# Side-chain replacements in a minibinder against a DinI family protein

The starting design is a 65-residue minibinder with two helices, modelled against a DinI family protein. All structures and binding effects described here are computed rather than measured.

Target sequence: MLRIDIIFSSNQKGMMPPGIFEALEKEIDRKLRAQYQDMNVRIAWGTNASMSATGGKNDKDNKKVKEILQEIMEDDGWIPEVEGASDDVEYFDK

Starting binder: MTAEDVRRIHKMLIREAKETYEELLRKYGGGALSDEEIADIELLMLLKAQQEMFILYEQVYLAIN

The binder's second helix makes most of the interface. Its Leu47 rests against target Ile6, Phe8, Met51 and Met73, while its Phe54 lies between the target loops carrying Met16 and Trp78. Salt bridges join binder Glu36 and Asp40 to target Lys66, and Lys18 of the binder's first helix to target Glu74.

Each candidate is made from the parent sequence, the best design so far. Replacements are always in the binder, in the second helix unless noted.

## Candidate 1

The replacement is glutamate 58 to methionine, where the glutamate lies against target Met15, Met16 and Pro17. Judged against the parent sequence, it confers diminished predicted binding and is dropped. No reliable bound arrangement emerges, so contacts cannot explain the loss.

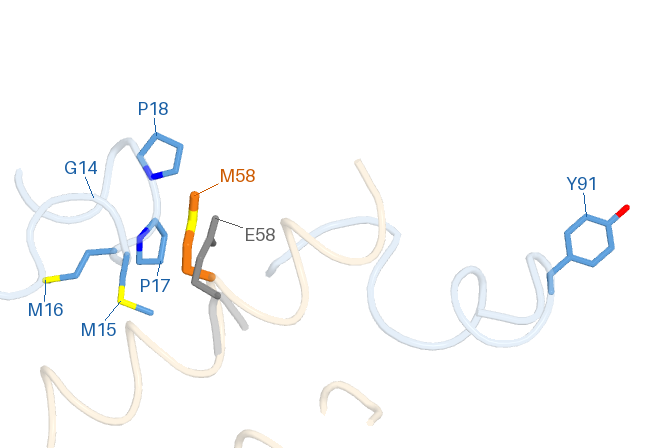
Glutamate 58 to methionine near target Met15, Met16 and Pro17, with the old side chain gray, the new one orange and target residues blue. Throughout, dashed lines are the polar contacts of just the one model drawn; the description keeps to bonds found in a majority of the models.

## Candidate 2

Leucine 47 to tyrosine comes with glutamate 52 to aspartate. The leucine occupies the patch around target Phe8 and Met73, while the glutamate grazes target Gln12. Incorporating both is predicted to reduce affinity, and neither is kept. The binder's placement becomes uncertain, but tyrosine may be too bulky for the leucine's site.

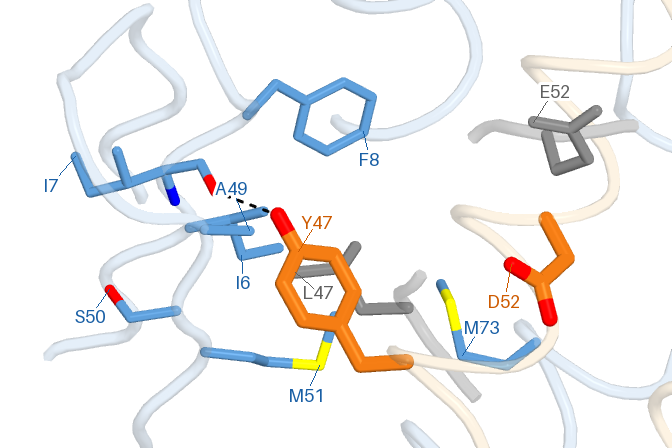
Leucine 47 to tyrosine and glutamate 52 to aspartate, with target Ile6, Phe8 and Met73.

## Candidate 3

This candidate pairs phenylalanine 54 to isoleucine with tyrosine 57 to lysine. The phenylalanine touches target Phe8, Met16, Pro17, Ile20, Trp78 and Ile79, and the tyrosine meets target Glu81 and Val82. In the modelled complex, the variant is roughly affinity-neutral, so the parent sequence stays. Ile54 keeps its predecessor's neighbours except Phe8 and Trp78, while Lys57 hardly reaches the target. Both replacements may be harmless, or their effects may cancel.

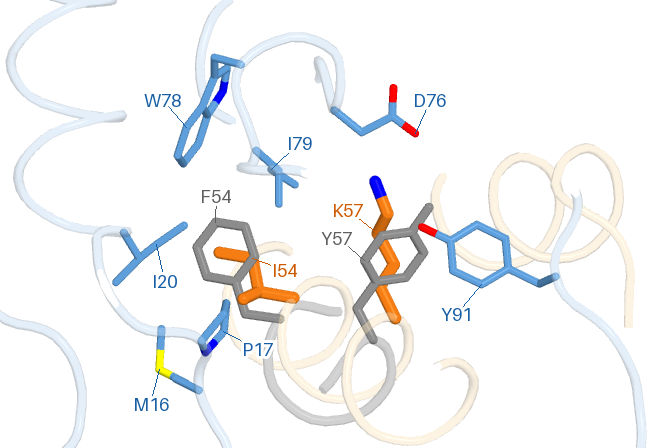
Phenylalanine 54 to isoleucine and tyrosine 57 to lysine, with target Met16, Ile20 and Ile79.

## Candidate 4

Histidine 10 to asparagine, in the first helix, accompanies glutamine 50 to leucine. The histidine brushes target Met73 and Glu74; the glutamine hydrogen-bonds to the target's Met73 backbone and touches its Trp78. Relative to the parent sequence, the pair weakens predicted binding and is set aside. There is no dependable structure to inspect, though leucine's inability to make that hydrogen bond is a plausible cause.

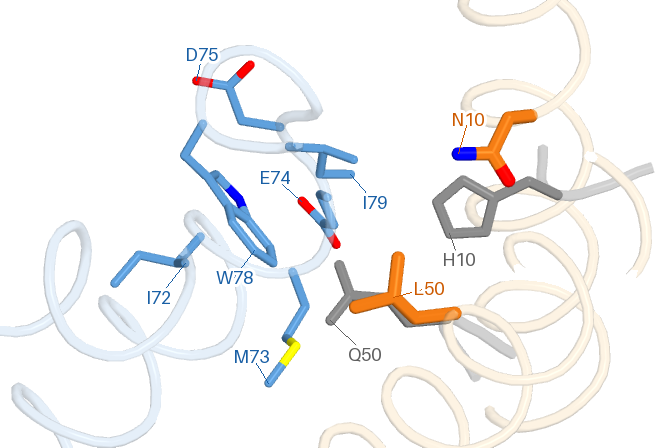
Glutamine 50 to leucine and histidine 10 to asparagine, with target Met73, Glu74 and Trp78.

## Candidate 5

Phenylalanine 54 to tyrosine and glutamate 58 to arginine both alter residues touching target Met16 and Pro17. Incorporating them is expected to reduce affinity, so the parent sequence stands. The complex cannot be placed with confidence. A hydroxyl in the nonpolar site at binder position 54 could be costly, but so could the arginine.

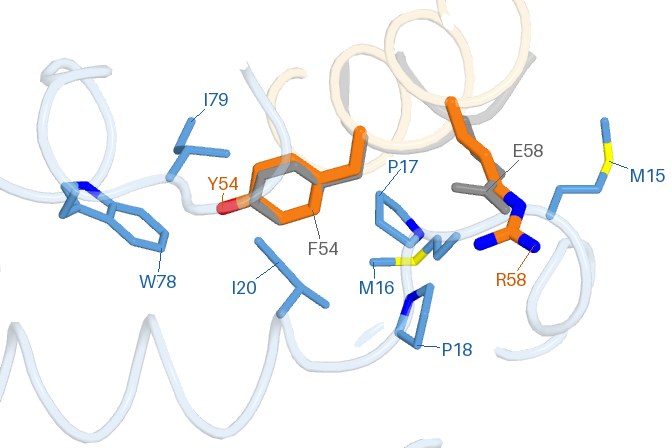
Phenylalanine 54 to tyrosine and glutamate 58 to arginine, with target Met16, Pro17 and Trp78.

## Candidate 6

Glutamate 58 to valine revisits the contact with target Met15, Met16 and Pro17. For the binder in complex with the target, this is a predicted affinity-reducing change and is discarded. Again no trustworthy arrangement results. Taken with methionine, it suggests that hydrophobicity alone is not enough here.

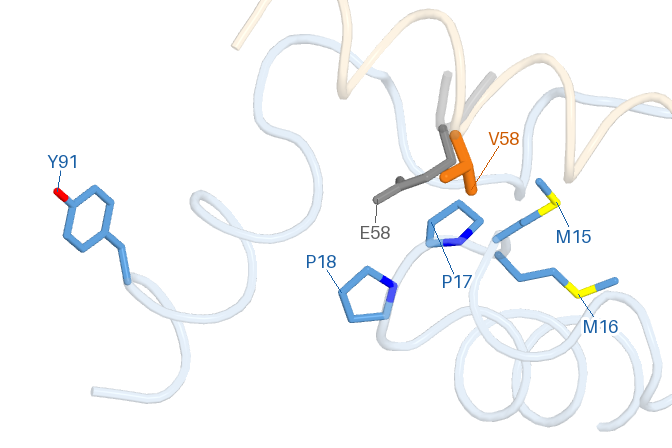
Glutamate 58 to valine beside target Met15 through Pro18.

## Candidate 7

Phenylalanine 54 to isoleucine now joins glutamate 58 to tyrosine, both at the target's Met16 and Pro17. Judged against the parent sequence, the pair confers greatly improved predicted binding and is carried forward.

Tyr58 spans target Met15 through Pro18, and Ile54 sits against target Met16, Pro17, Ile20 and Ile79. Binder Gln50 adds hydrogen bonds to the backbone of target Ile72 and Asp75. The smaller isoleucine may let the helix settle while tyrosine covers the loop, but neither replacement is tested alone.

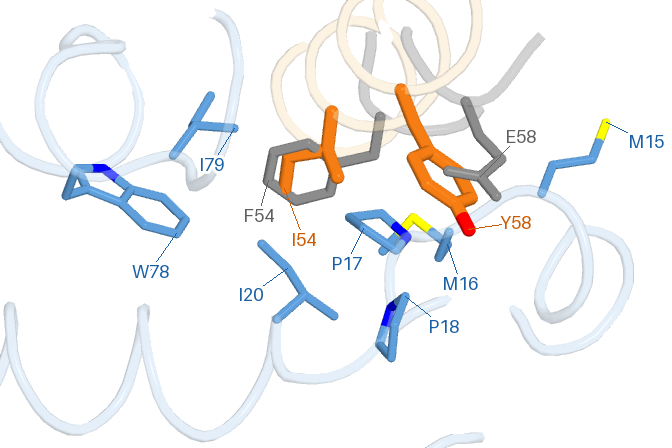
Phenylalanine 54 to isoleucine and glutamate 58 to tyrosine, with target Met15 through Pro18, Ile20 and Ile79.

## Candidate 8

Isoleucine 64 to asparagine alters a residue near the binder's end with no lasting target contact. Incorporating it is predicted to leave affinity about the same, and it is not adopted. The asparagine is equally unengaged, which probably explains the indifference.

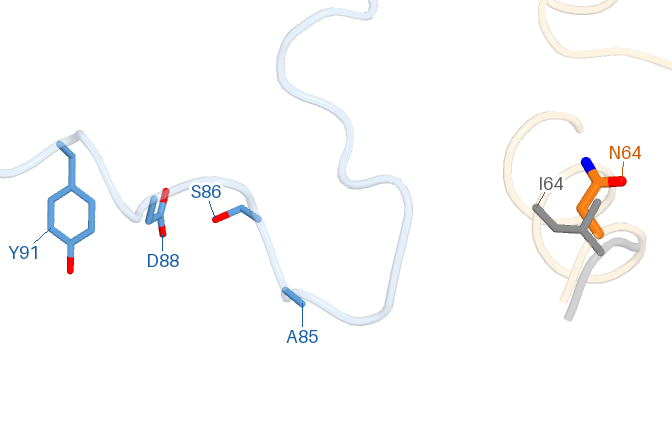
Isoleucine 64 to asparagine, with target Ala85, Ser86, Asp88 and Tyr91.

## Candidate 9

Tyrosine 58 to asparagine removes the ring lying along target Met15 through Pro18, and isoleucine 64 to asparagine recurs outside the interface. The variant is computed to be about affinity-neutral, leaving the parent sequence in place. Asn58 hydrogen-bonds to the target's Met15 backbone and touches its Pro17. With Ile54 present, a polar contact can apparently stand in for the ring.

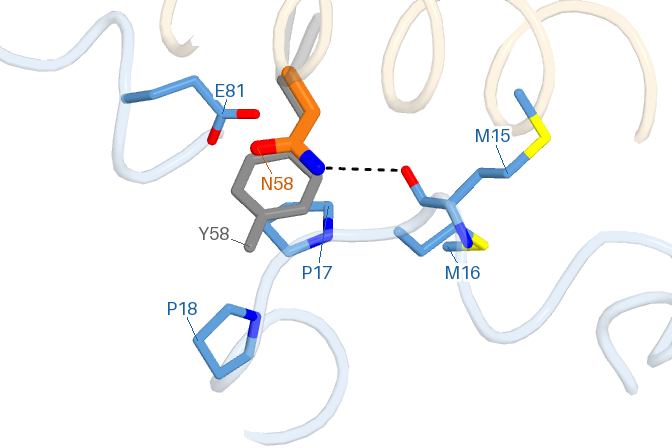
Tyrosine 58 to asparagine beside target Met15 through Pro18.

## Candidate 10

Alanine 39 to tyrosine comes with leucine 44 to isoleucine. The alanine has no regular partner, and the leucine touches target Ala49. Compared with the parent sequence, the pair confers improved predicted binding, and both are kept. Tyr39 leans on target Lys66 and hydrogen-bonds to target Gln70, while Ile44 retains the leucine's contact. The tyrosine's added reach is the likelier explanation, although it is not isolated.

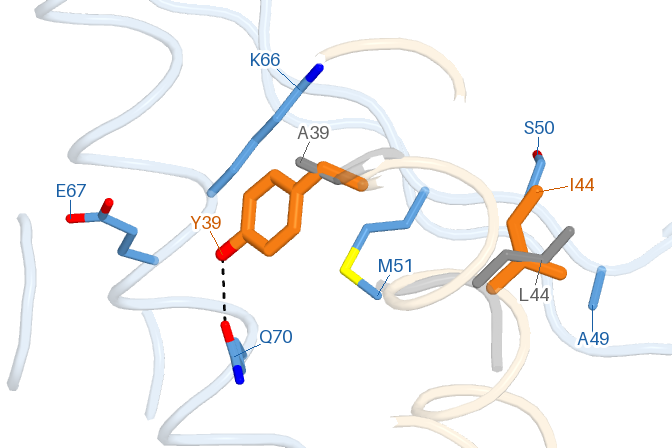
Leucine 44 to isoleucine and alanine 39 to tyrosine, with target Ala49, Lys66 and Gln70.

## Candidate 11

Tyrosine 39 to glutamine and tyrosine 57 to valine replace rings that now hydrogen-bond to target Gln70 and Asp76, respectively. Incorporating them is predicted to reduce affinity, so both tyrosines stay. Gln39 still touches target Lys66 and bonds to the backbone of target Lys63, but Val57 only skims target Val82. The lost hold on the target's Asp76 and Ile79 may be the greater cost.

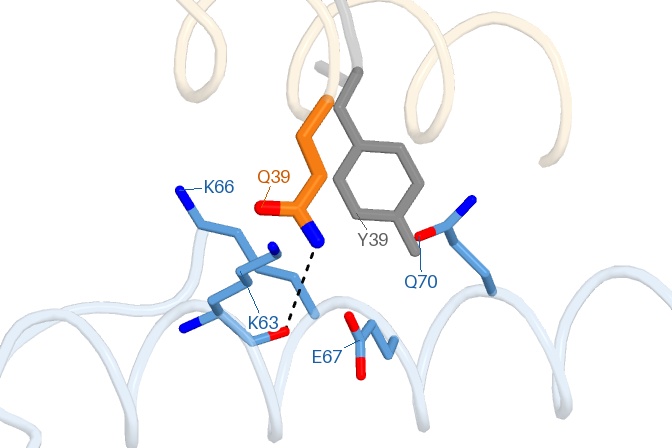
Tyrosine 39 to glutamine, with target Lys63, Lys66 and Gln70.

## Candidate 12

Methionine 53 to valine shortens a side chain resting on target Asp76 and Ile79. In the modelled complex, this is an affinity-enhancing change, and it enters the parent sequence. Val53 makes only a glancing contact with target Ile79, so added contacts do not explain the gain. Perhaps a compact side chain leaves the target loop more room.

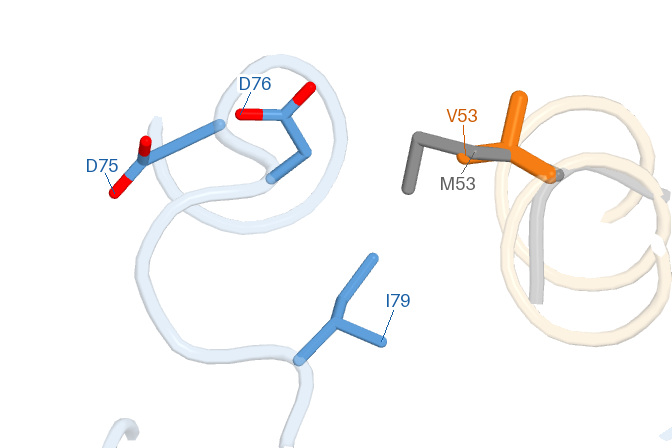
Methionine 53 to valine, with target Asp75, Asp76 and Ile79.

## Candidate 13

Isoleucine 14 to threonine, in the first helix, accompanies tyrosine 57 to glutamate. The isoleucine touches target Glu74, and the tyrosine engages target Asp76, Ile79 and Val82. Judged against the parent sequence, the pair confers sharply diminished predicted binding and is dropped. Thr14 keeps its contact, but Glu57 loses the hydrogen bond and most of the packing. Its charge may also be repelled by this acidic target loop.

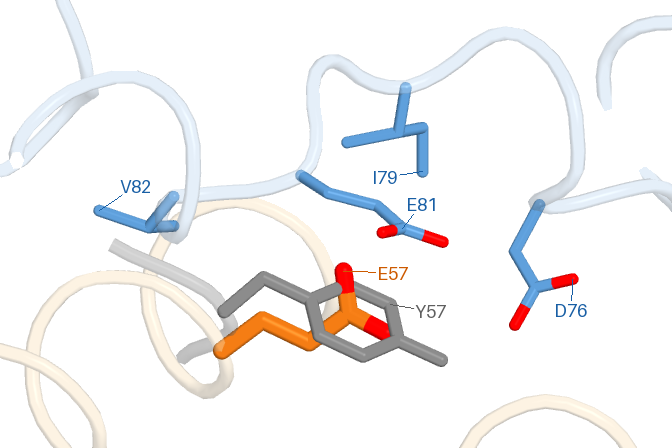
Tyrosine 57 to glutamate, with target Asp76, Ile79, Glu81 and Val82.

## Candidate 14

The replacements are glutamate 42 to aspartate and glutamine 51 to tyrosine. The glutamate grazes target Gln70; the glutamine lies against target Phe8 and Met16 and hydrogen-bonds to the target's Ser9 backbone. Incorporating both is expected to reduce affinity greatly, and neither survives.

Asp42 makes no persistent contact, and Tyr51 bonds to the backbone of target Ile7 instead. Binder Leu47 loses target Phe8 and Ala49, and binder Lys18 loses its salt bridge, suggesting that the ring displaces the binder.

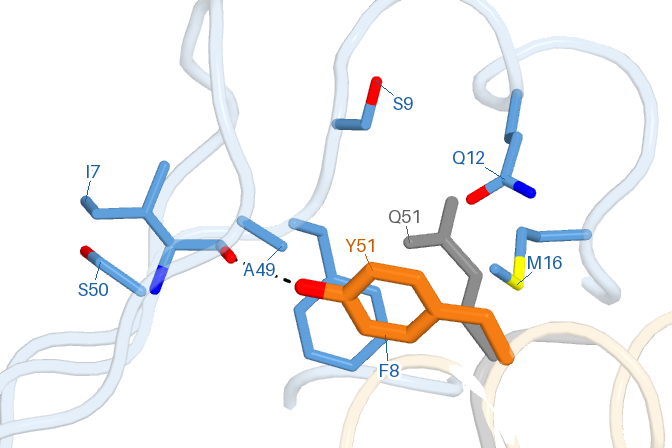
Glutamine 51 to tyrosine, with target Ile7, Phe8, Ser9 and Met16.

## Candidate 15

Histidine 10 to arginine, in the first helix, joins tyrosine 57 to leucine. The histidine now hydrogen-bonds to the target's Met73 backbone, and the tyrosine to its Asp76. The variant is predicted to be strongly affinity-reducing and is discarded. Arg10 forms a salt bridge with target Asp76, but Leu57 disengages and binder Ile14 leaves target Glu74. The new charge pairing seems unable to repay those losses.

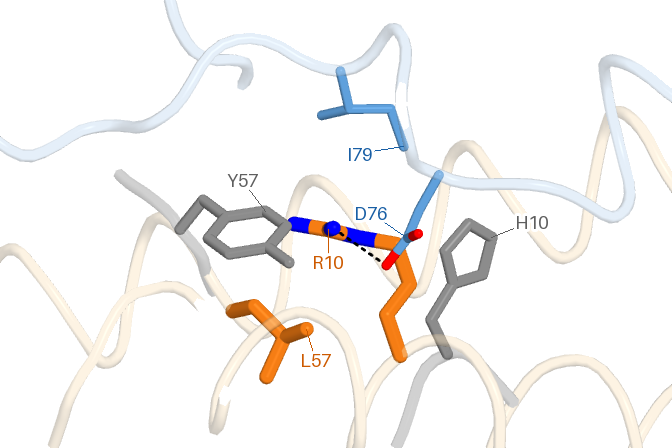
Histidine 10 to arginine and tyrosine 57 to leucine near target Asp76 and Ile79, with the old binder laid onto the new pose.

## Candidate 16

Alanine 3 to serine changes an unengaged first-helix residue, while isoleucine 55 to methionine changes one touching target Gln12, Met15 and Met16. Against the parent sequence, they confer essentially no change in predicted binding and are not kept. Ser3 stays free and Met55 has the same neighbours, so either nonpolar side chain seems to serve.

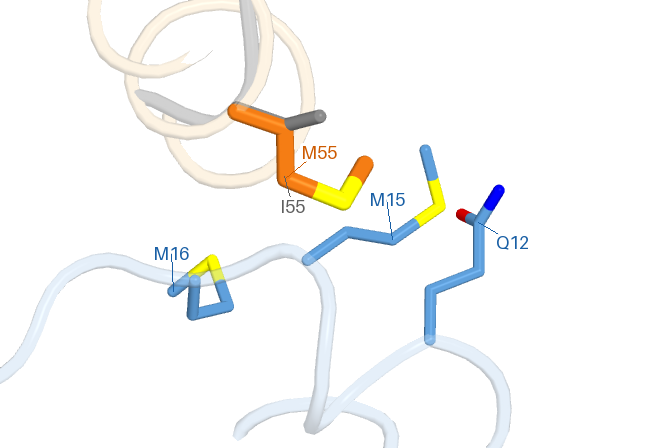
Isoleucine 55 to methionine, with target Gln12, Met15 and Met16.

## Candidate 17

Isoleucine 64 to asparagine returns in the current parent sequence, where the isoleucine still lacks a steady partner. Incorporating it is not expected to alter affinity appreciably, so isoleucine remains. Asn64 again stays outside the interface.

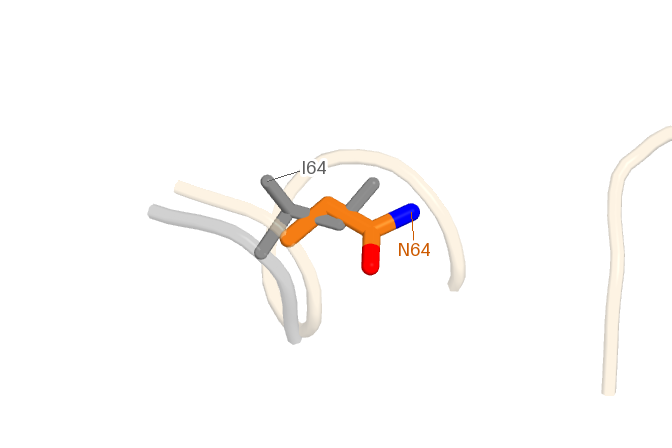
Isoleucine 64 to asparagine, with no target residue close enough to draw.

## The best design and what the target favors

Candidate 12 is the best overall, with far stronger predicted binding than the start and a confidently modelled interface. It carries Tyr39, Ile44, Val53, Ile54 and Tyr58.

Final binder: MTAEDVRRIHKMLIREAKETYEELLRKYGGGALSDEEIYDIELIMLLKAQQEVIILYYQVYLAIN

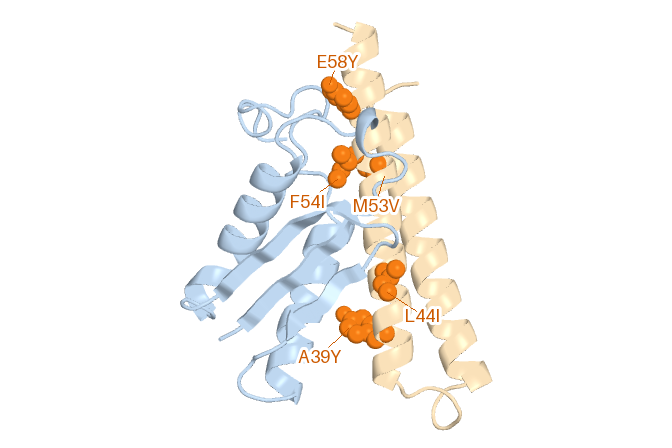
The final complex, with the target pale blue, the binder pale orange and side chains that differ from the start as orange spheres.

The predictions favor an aliphatic centre on the binder: Leu43 and Leu47 against target Met51 and its surroundings, Ile54 between the target loops, and compact Val53 alongside. Binder Gln50 and Gln51 supply hydrogen bonds to the target backbone. At the edges, the favored design has Tyr39 reaching target Gln70 and Tyr57 holding target Asp76 and Ile79, and it retains the salt bridges to target Lys66 and Glu74. With Ile54 present, binder position 58 accepts tyrosine or asparagine, and position 55 accepts isoleucine or methionine.

The predictions disfavor methionine or valine at binder position 58, at least beside Phe54. On the less direct evidence of paired replacements, they also argue against tyrosine at 47, 51 or 54, leucine at 50, and trading Tyr57 for valine, leucine or glutamate.